# Fitting an antibody Fv to a dynein light chain

This site on the dynein light chain of Mucochytrium quahogii poses a mixed chemical problem. Helices and strands present hydrophobic side chains beside charged and polar groups, so a binder has to cover a greasy surface without leaving its polar neighbors short of partners. All structures and binding outcomes here are computed predictions, and none comes from an assay.

Target: MKENTSKGVNKKQQNENSLADKAVVHCQGADQAVLDFVIAASGKALTLFIKGEFQRYHEVAQEITQACVEKFGGAWHTIVGKSYGSFVSHEDKNLVYISIGQVLVLTYKHG

Starting Fv: VH: QVQLQQSGTELVMPGASVKMSCKASGYTFTDYAIHWVKQRPGQGLEWIGSIFLLLDYISHNEKFKGKATLTVDESSSTAYMQLSSLTSEDSAVYFCSRNDYGRRYMLYWGQGTSVTVSS VL: DIVLTQSPAILSVSPGERVSFSCRASQNVGSKLHWYQQRTNESPRLIIKYASTLESGIPSRFSGSGSGTDFTLSINSVESEDIADYYCQQDYDDPLTFGGGTKLELK

Folding the sequences together gives this model.
Amino acid sequence: MKENTSKGVNKKQQNENSLADKAVVHCQGADQAVLDFVIAASGKALTLFIKGEFQRYHEVAQEITQACVEKFGGAWHTIVGKSYGSFVSHEDKNLVYISIGQVLVLTYKHG
Amino acid sequence: QVQLQQSGTELVMPGASVKMSCKASGYTFTDYAIHWVKQRPGQGLEWIGSIFLLLDYISHNEKFKGKATLTVDESSSTAYMQLSSLTSEDSAVYFCSRNDYGRRYMLYWGQGTSVTVSS
Amino acid sequence: DIVLTQSPAILSVSPGERVSFSCRASQNVGSKLHWYQQRTNESPRLIIKYASTLESGIPSRFSGSGSGTDFTLSINSVESEDIADYYCQQDYDDPLTFGGGTKLELK
Repeated sequence: MKENTSKGVNKKQQNENSLADKAVVHCQGADQAVLDFVIAASGKALTLFIKGEFQRYHEVAQEITQACVEKFGGAWHTIVGKSYGSFVSHEDKNLVYISIGQVLVLTYKHG
Repeated sequence: QVQLQQSGTELVMPGASVKMSCKASGYTFTDYAIHWVKQRPGQGLEWIGSIFLLLDYISHNEKFKGKATLTVDESSSTAYMQLSSLTSEDSAVYFCSRNDYGRRYMLYWGQGTSVTVSS
Repeated sequence: DIVLTQSPAILSVSPGERVSFSCRASQNVGSKLHWYQQRTNESPRLIIKYASTLESGIPSRFSGSGSGTDFTLSINSVESEDIADYYCQQDYDDPLTFGGGTKLELK
């Protein structure tokens, strides 16, 4: 929570933190550490989408899943899109359902 | 067929503000960014900023922060740019453009809006 | 900011001649360098993307080459409709920037 959170001085912290700051949480399905990590990973992945490094939503989903596997271990799954219905089985306290702008991100651990 | 239709020529006084529009058609408005580009008479092109409605994302060239304000109206598929505190340096043609999907180069361009700030 | 330097400022050629436009970036932009044509009183038009890929509908006499910092747009046999200003643009980093342009004119 360093100098990157100060007003004015944080303009060098370009757009990555900006997208994570826009996250809206849609369920109480995760421990805070899991939730915070997935929000940050989602913001980073969507920034790459804005910059043209990713062209498809599945690339965003893959990036988030890979980050979760690296951080937490186990089998993680991610769905990214503007509109979809979902209901999934998941390990307790390992379900994140958020939006950033009009993009929905569902990430969960199962298996 | 993708079209970007820009609002008409503006003749304005120094110190005033002007708001111009860029109406998009022929594509899903939220899936692409709208970029704004300035061209002074007889000179080159300068990127002002962009707005990407999908993610509520706005990026400005630092040179134009405070000068240009970018907004959109999703229901009308229209992007807007307002220029404030106008000076003769703001006399230019202003283009809106749309990127190619998932890319950042500008594939479609509006016809331009000419702004003249009177002396 | 990444500065794109185009040279020369003006190219004067006869129809049928081969011409080359130079764009030099102040830092490595990989292949994220694009070329636009702008005829008098018209909007810019994308002609080359990613240094060397010809945009759909652009005549094959146009070609692009280069990577990193040095880029070239070429027309292998200039036609009268090619009289325009030509701009390079990078999208490697923000802000997006354009070169100063090269004017192509007939002798």

Numbering runs sequentially along each chain and follows no antibody scheme. At the start, heavy-chain CDR-H2 covers target L46, F49, I50, I100 and V103, while CDR-H1 meets target K82. CDR-H3 and light-chain CDR-L1 approach the target's K51 to Q55 stretch. Each variant is built on and compared with the template, the best design so far.

## The light-chain edge and CDR-H2

The first variant carries light-chain K32R, replacing a lysine that forms a salt bridge with target E53. The modelled complex is likely tighter than with the starting Fv, and this variant becomes the template. Arginine keeps the salt bridge and adds a hydrogen bond to the target K51 backbone, although heavy-chain L54 loses contact with target Y57. The broad guanidinium group may reach both partners more readily than an amine.

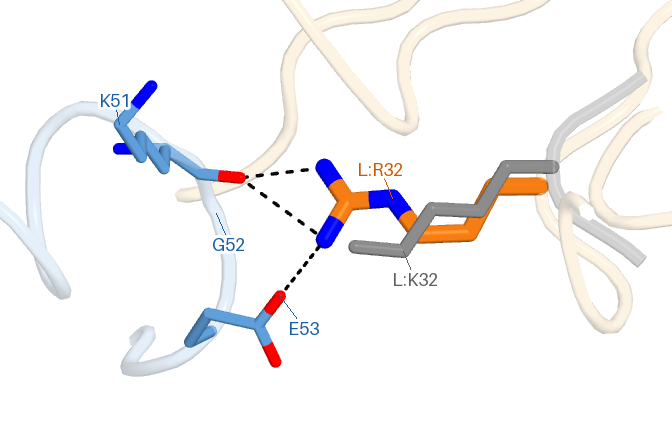
Light-chain K32R is shown with the old side chain gray, the new one orange, and target K51, G52 and E53 blue. Dashes in these pictures mark polar contacts in a single prediction; the text counts only contacts that most of the models share.

The next variant pairs heavy-chain L55P with light-chain Y50N. The leucine nestles among target L19, L46, I50, I100 and V103, while the tyrosine only grazes target G52. Predicted binding drops sharply, and the template stays. Proline touches target G101 but misses L46 and I100, asparagine finds no lasting partner, and the heavy-chain D31 salt bridge to target K82 disappears. Poorer filling of the hydrophobic patch is a plausible cause, though neither substitution is tested alone.

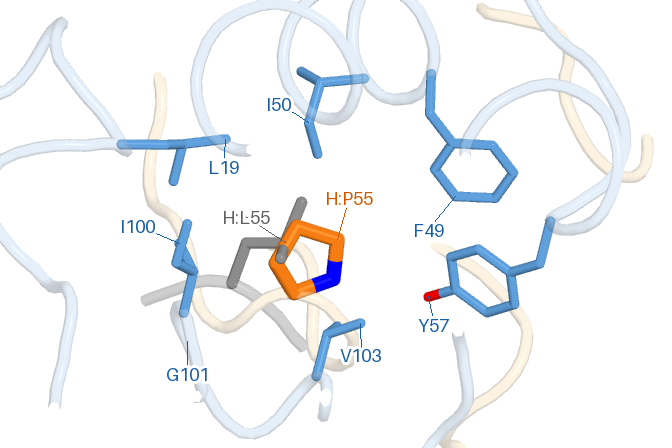
Heavy-chain L55P is shown with target residues including L19, I50, I100 and V103.

Heavy-chain R104Q comes with light-chain R32K. The heavy-chain arginine rests against target K51, and the light-chain arginine links the K51 backbone to E53. In this model, the pair appears to leave the Fv worse at binding, so it is dropped. Both replacements keep those contacts, while target F49 trades heavy-chain F52 for L54 as a neighbor. The contacts offer no clear explanation.

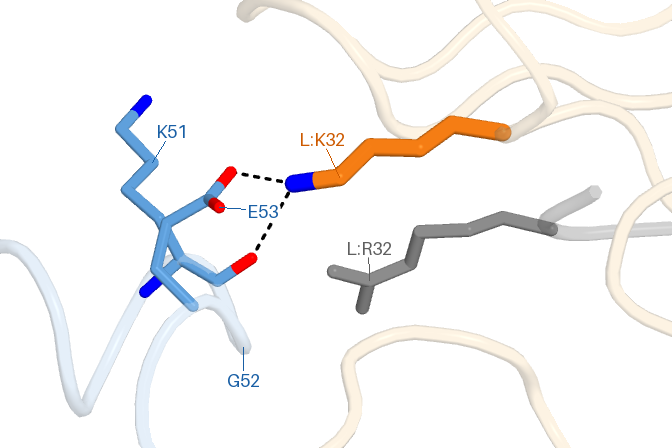
Light-chain R32K is shown beside target K51, G52 and E53.

Heavy-chain D56E alters a residue with a backbone hydrogen bond to target K22, and the accompanying light-chain D93Y alters one with no persistent target contact. Under these substitutions, the interface is expected to weaken, and the template stands. Glutamate keeps the bond and also touches target G101, while tyrosine stays unengaged. Nothing in these contacts accounts for the decline.

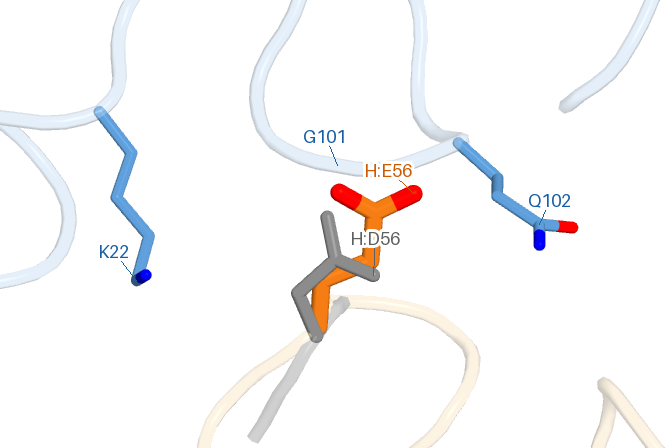
Heavy-chain D56E is shown with target K22, G101 and Q102.

## The heavy-chain loops around target F49 and I50

Heavy-chain S59T and Y101F are tried together. The serine makes no regular contact, and the tyrosine, in CDR-H3, brushes target F49 and Q55. The resulting complex is predicted to be tighter, and both substitutions enter the template. Heavy-chain F101 now lies against target F49 and Y57, while heavy-chain T59 remains unengaged. Elsewhere, heavy-chain T30 gains a hydrogen bond to target Q102 and heavy-chain L54 regains target Y57, though heavy-chain F52 leaves target F49. Losing the hydroxyl may let the ring settle among the target's aromatics, but an indirect contribution from threonine remains possible.

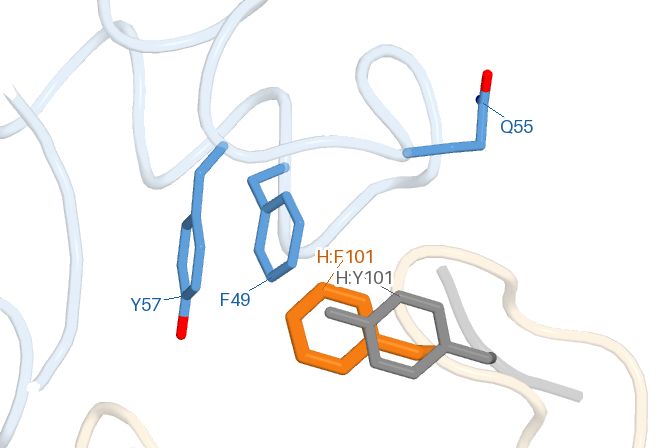
Heavy-chain Y101F is shown with target F49, Q55 and Y57.

Heavy-chain L53K replaces a leucine that skims target Q102. Computed binding stays about where it is, and the template keeps leucine. Lysine touches Q102 just as lightly, and a salt bridge appears elsewhere, between light-chain D94 and target K51. This position seems peripheral enough to tolerate a positive charge.

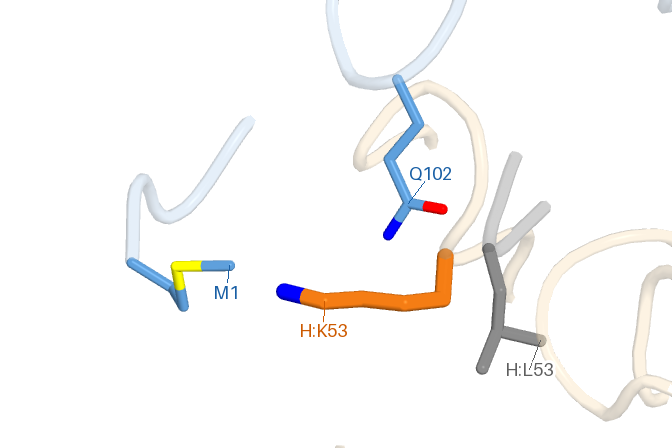
Heavy-chain L53K is shown with target M1 and Q102, the old binder overlaid on the new pose.

Heavy-chain F52A and L53D change a ring that leans on target I50 and the same leucine beside target Q102. In the model, this Fv appears to bind less well, and it is set aside. Alanine cannot maintain the I50 contact, while aspartate stays marginal. Lost hydrophobic cover is a reasonable explanation, although the new negative charge may also cost something.

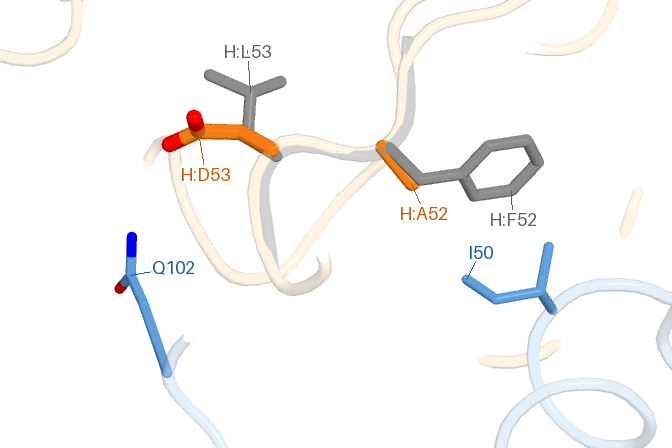
Heavy-chain F52A and L53D are shown with target I50 and Q102.

## CDR-H3 and the polar rim

Heavy-chain F101P is combined with light-chain R32K. The phenylalanine contacts target F49 and Y57, and the arginine spans target K51, G52 and E53. Under this pair, the predicted interface becomes much weaker, and neither is kept. Proline loses hold of the target, and lysine retains only the E53 salt bridge. Removing the ring probably matters, but proline also constrains the loop, and the lysine's share is unresolved.

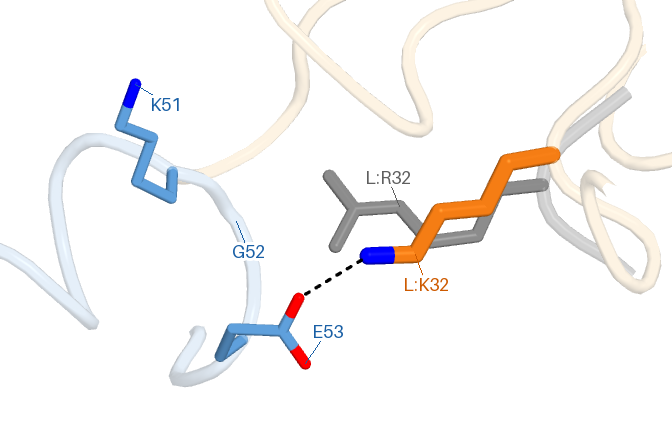
Light-chain R32K is drawn with target K51, G52 and E53.

Heavy-chain D31G and D56Q replace two aspartates, the first salt-bridged to target K82 and the second joined by a backbone hydrogen bond to target K22. The modelled complex is likely far looser than with the template, which is retained. Glycine hardly reaches K82, while glutamine keeps the K22 bond and touches target G101. The Fv shifts, and heavy-chain R103 gains hydrogen bonds to target G52 and Q55. Losing negative charge near the target's lysines may outweigh those gains.

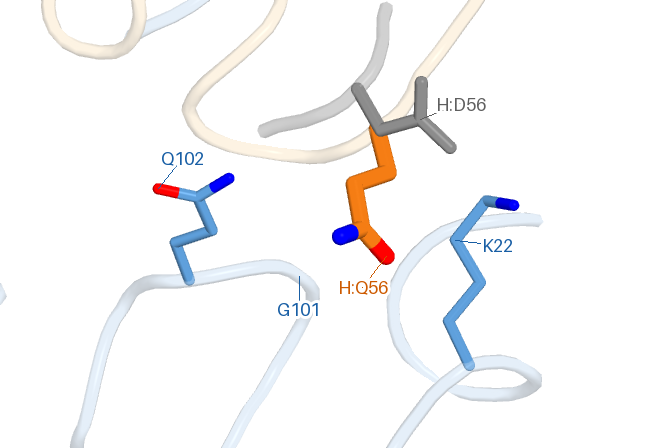
Heavy-chain D56Q is shown with target K22, G101 and Q102.

Heavy-chain F52Y and R103T change the ring against target I50 and an arginine lying along target Q55. Predicted binding goes up, and both substitutions join the template. Tyrosine preserves the I50 contact, while threonine largely withdraws from Q55. The heavy-chain G102 backbone now hydrogen-bonds to that glutamine, and heavy-chain R104 reaches target G52. A shorter side chain may let CDR-H3 seat more closely, though the gain belongs to the pair.

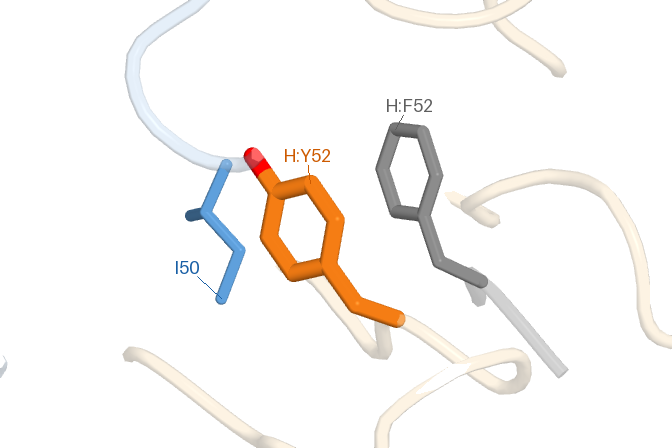
Heavy-chain F52Y is shown beside target I50.

Heavy-chain F101M and G102S alter neighbors in CDR-H3. The ring sits against target F49, Q55 and Y57, and the glycine backbone bonds to Q55. In this model, the substitutions appear to leave the Fv far worse at binding, and they are discarded. Methionine only grazes Q55. Serine touches target F49 and bonds to the target F54 backbone, but the Q55 bond is gone. A flexible thioether may be a poor stand-in for a flat ring, and serine may reshape the turn.

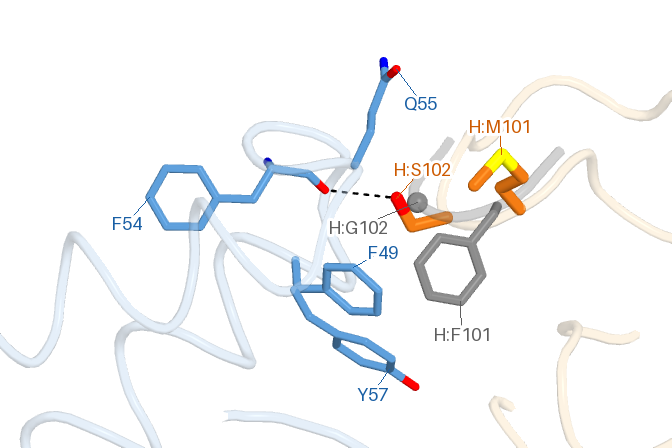
Heavy-chain G102S and F101M are shown with target F49, F54, Q55 and Y57.

## The hydrophobic surface and its borders

Heavy-chain L55A accompanies light-chain R32V. The leucine occupies the patch formed by target L19, L46, I50, I100 and V103, and the arginine engages target K51 through E53. Under these substitutions, the interface is expected to become far weaker, so the template stands. The variant cannot be placed reliably on the target, leaving its contacts unknown. It plausibly suffers from giving up hydrophobic bulk and a charge pair at once.

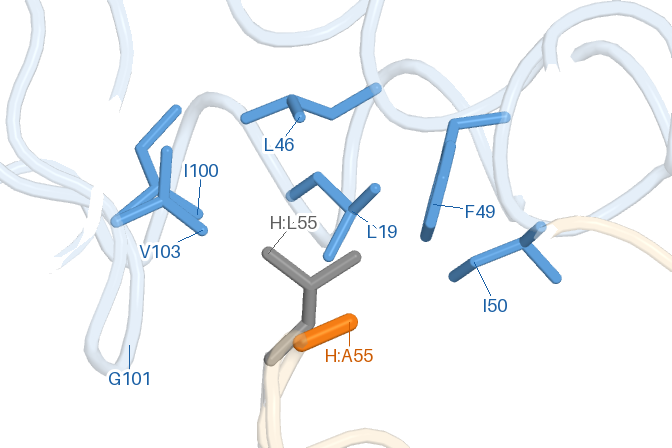
Heavy-chain L55A is overlaid on the earlier pose, with target residues including L19, L46, I50, I100 and V103.

Heavy-chain T28G and F101A replace a threonine at the fringe of target K82 and the ring against target F49, Q55 and Y57. The computed complex is likely much looser, and neither substitution is adopted. Glycine makes no lasting contact, alanine merely brushes Q55, and the heavy-chain G102 hydrogen bond disappears. The ring may both cover the target's aromatics and position the adjacent backbone, although its removal is not isolated here.

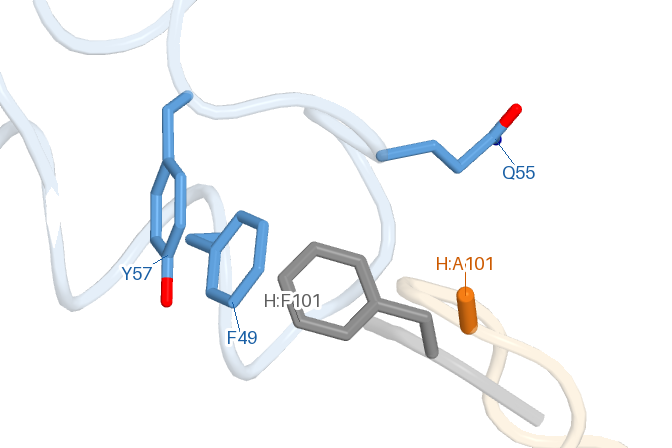
Heavy-chain F101A is shown with target F49, Q55 and Y57.

Heavy-chain Y57T, on its own, replaces a CDR-H2 tyrosine resting on target L19 and I50. Predicted binding falls steeply, and the template keeps tyrosine. Threonine has no stable partner, and the Fv adopts a different pose. The large ring probably helps fix the loop's orientation across a distance that threonine cannot span.

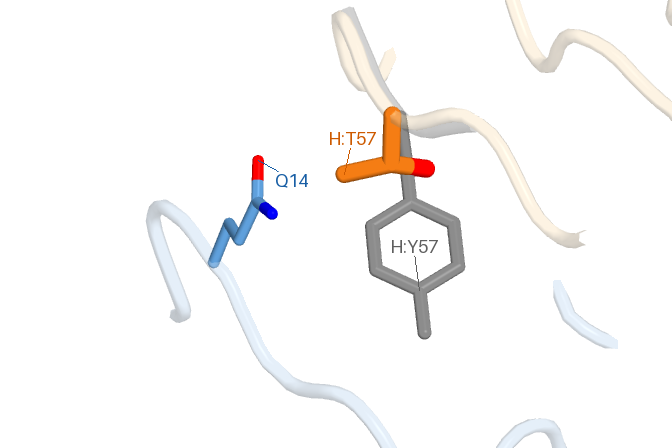
Heavy-chain Y57T is shown with target Q14, the old binder overlaid on the new pose.

Heavy-chain Y52F and light-chain R32K restore two starting residues, replacing the tyrosine on target I50 and the arginine along target K51 through E53. In this model, the Fv appears about equally good at binding, and the template is unchanged. Phenylalanine still covers I50, while lysine keeps only the E53 salt bridge. Unless the effects cancel, neither the hydroxyl nor arginine's extra contacts matter much in this background. That hints that heavy-chain R103T contributes more than F52Y to their joint gain.

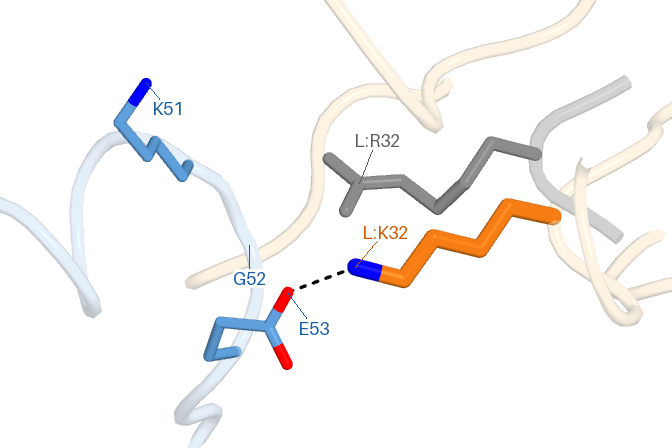
Light-chain R32K appears alongside target K51, G52 and E53.

Heavy-chain Y52F is next paired with heavy-chain F101G, changing the ring on target I50 and the ring against target F49, Q55 and Y57. Under this pair, the modelled interface becomes far weaker, and the variant is dropped. The I50 contact survives, but glycine scarcely meets Q55 and the heavy-chain G102 hydrogen bond is lost. Since Y52F is tolerated in the preceding variant, the missing CDR-H3 ring is the likelier cause.

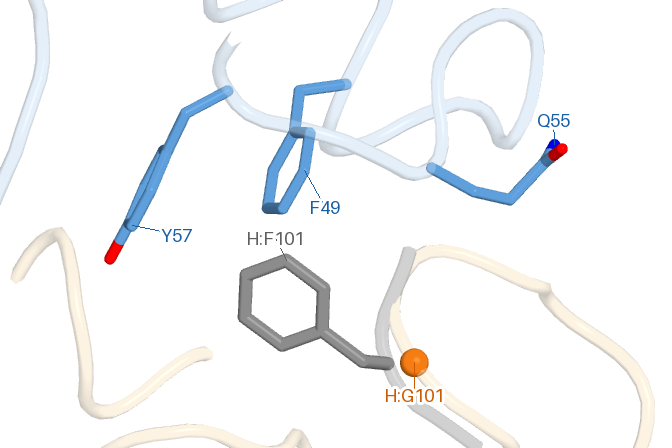
Heavy-chain F101G is shown with target F49, Q55 and Y57.

Heavy-chain L54E replaces a leucine that contacts target F49, Y57, K82 and V103 and pairs backbone to backbone with target Q102. The predicted complex is likely looser, so leucine stays. Glutamate retains only the backbone bond and the V103 contact, and heavy-chain G102 loses its bond to target Q55. A carboxylate is probably costly to bury beside aromatic rings, especially as it forms no salt bridge with K82.

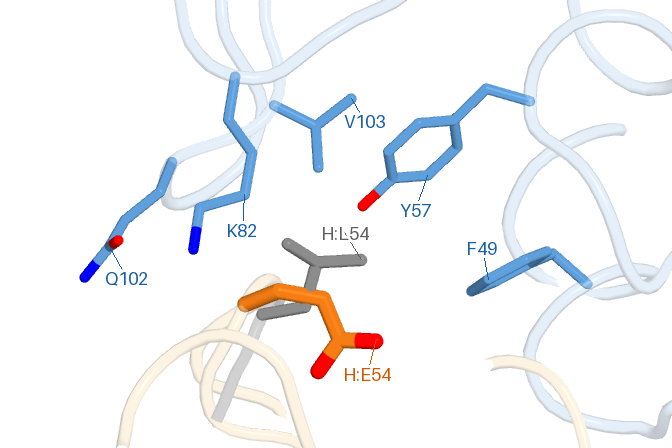
Heavy-chain L54E is shown with target F49, Y57, K82, Q102 and V103.

Heavy-chain R104Y comes with light-chain Y92K. The arginine bonds to the target I50 backbone and lies along target K51 and G52, while the light-chain tyrosine has no regular contact. Computed binding goes down, and the template stands. The new tyrosine touches and hydrogen-bonds to K51 alone, and the lysine stays unengaged. Light-chain D94 gains a salt bridge to target K51, but heavy-chain L54 loses its aromatic neighbors and heavy-chain G102 its hydrogen bond. The pair may disturb how the heavy-chain loops sit.

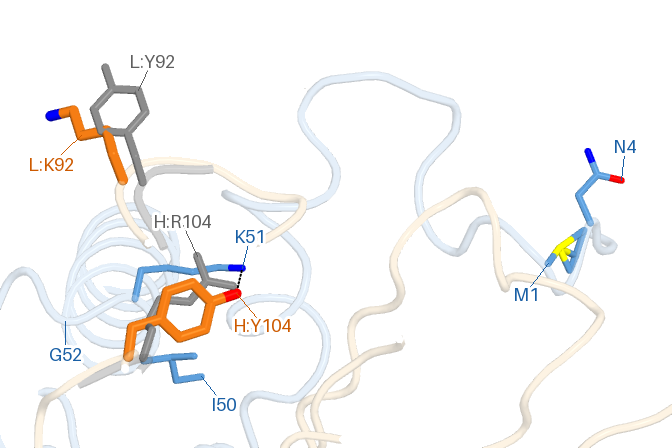
Heavy-chain R104Y and light-chain Y92K are shown with target M1, N4, I50, K51 and G52.

## The whole interface

The best design carries light-chain K32R with heavy-chain F52Y, S59T, Y101F and R103T. It is predicted to bind far better than the starting Fv, and its interface is modelled with confidence.

Final Fv: VH: QVQLQQSGTELVMPGASVKMSCKASGYTFTDYAIHWVKQRPGQGLEWIGSIYLLLDYITHNEKFKGKATLTVDESSSTAYMQLSSLTSEDSAVYFCSRNDFGTRYMLYWGQGTSVTVSS VL: DIVLTQSPAILSVSPGERVSFSCRASQNVGSRLHWYQQRTNESPRLIIKYASTLESGIPSRFSGSGSGTDFTLSINSVESEDIADYYCQQDYDDPLTFGGGTKLELK

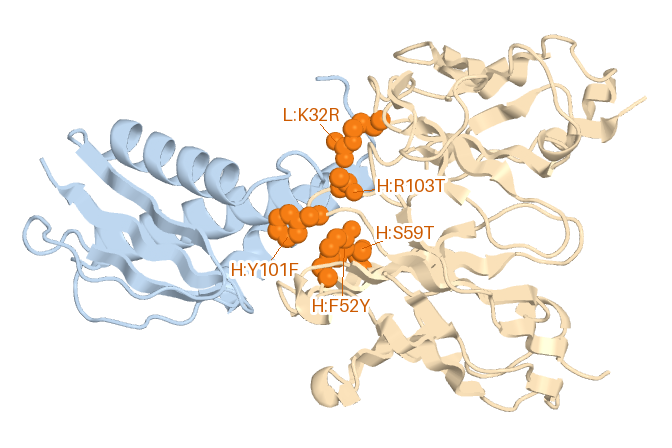
The final complex is shown with the target pale blue, the binder pale orange, and side chains that differ from the start as orange spheres.

The predictions favor a hydrophobic center built from the heavy chain. Leucines at 54 and 55 cover the surface around target V103, and aromatic rings at 52 and 57 meet target I50, with either phenylalanine or tyrosine serving at 52. Phenylalanine at heavy-chain 101 suits target F49 and Y57, and every variant lacking a ring there fares far worse, though each carries a second substitution.

Around that center, the favored design has heavy-chain D31 facing target K82, heavy-chain D56 near target K22, and a positive side chain at light-chain 32 facing target E53. In CDR-H3, it has glycine at 102 bonding to target Q55, a small threonine at 103, and arginine at 104 reaching the target I50 backbone. Much of this evidence comes from paired substitutions. The predictions argue against shrinking the central hydrophobic side chains, placing an acid at heavy-chain 54, or giving up the rim's salt bridges.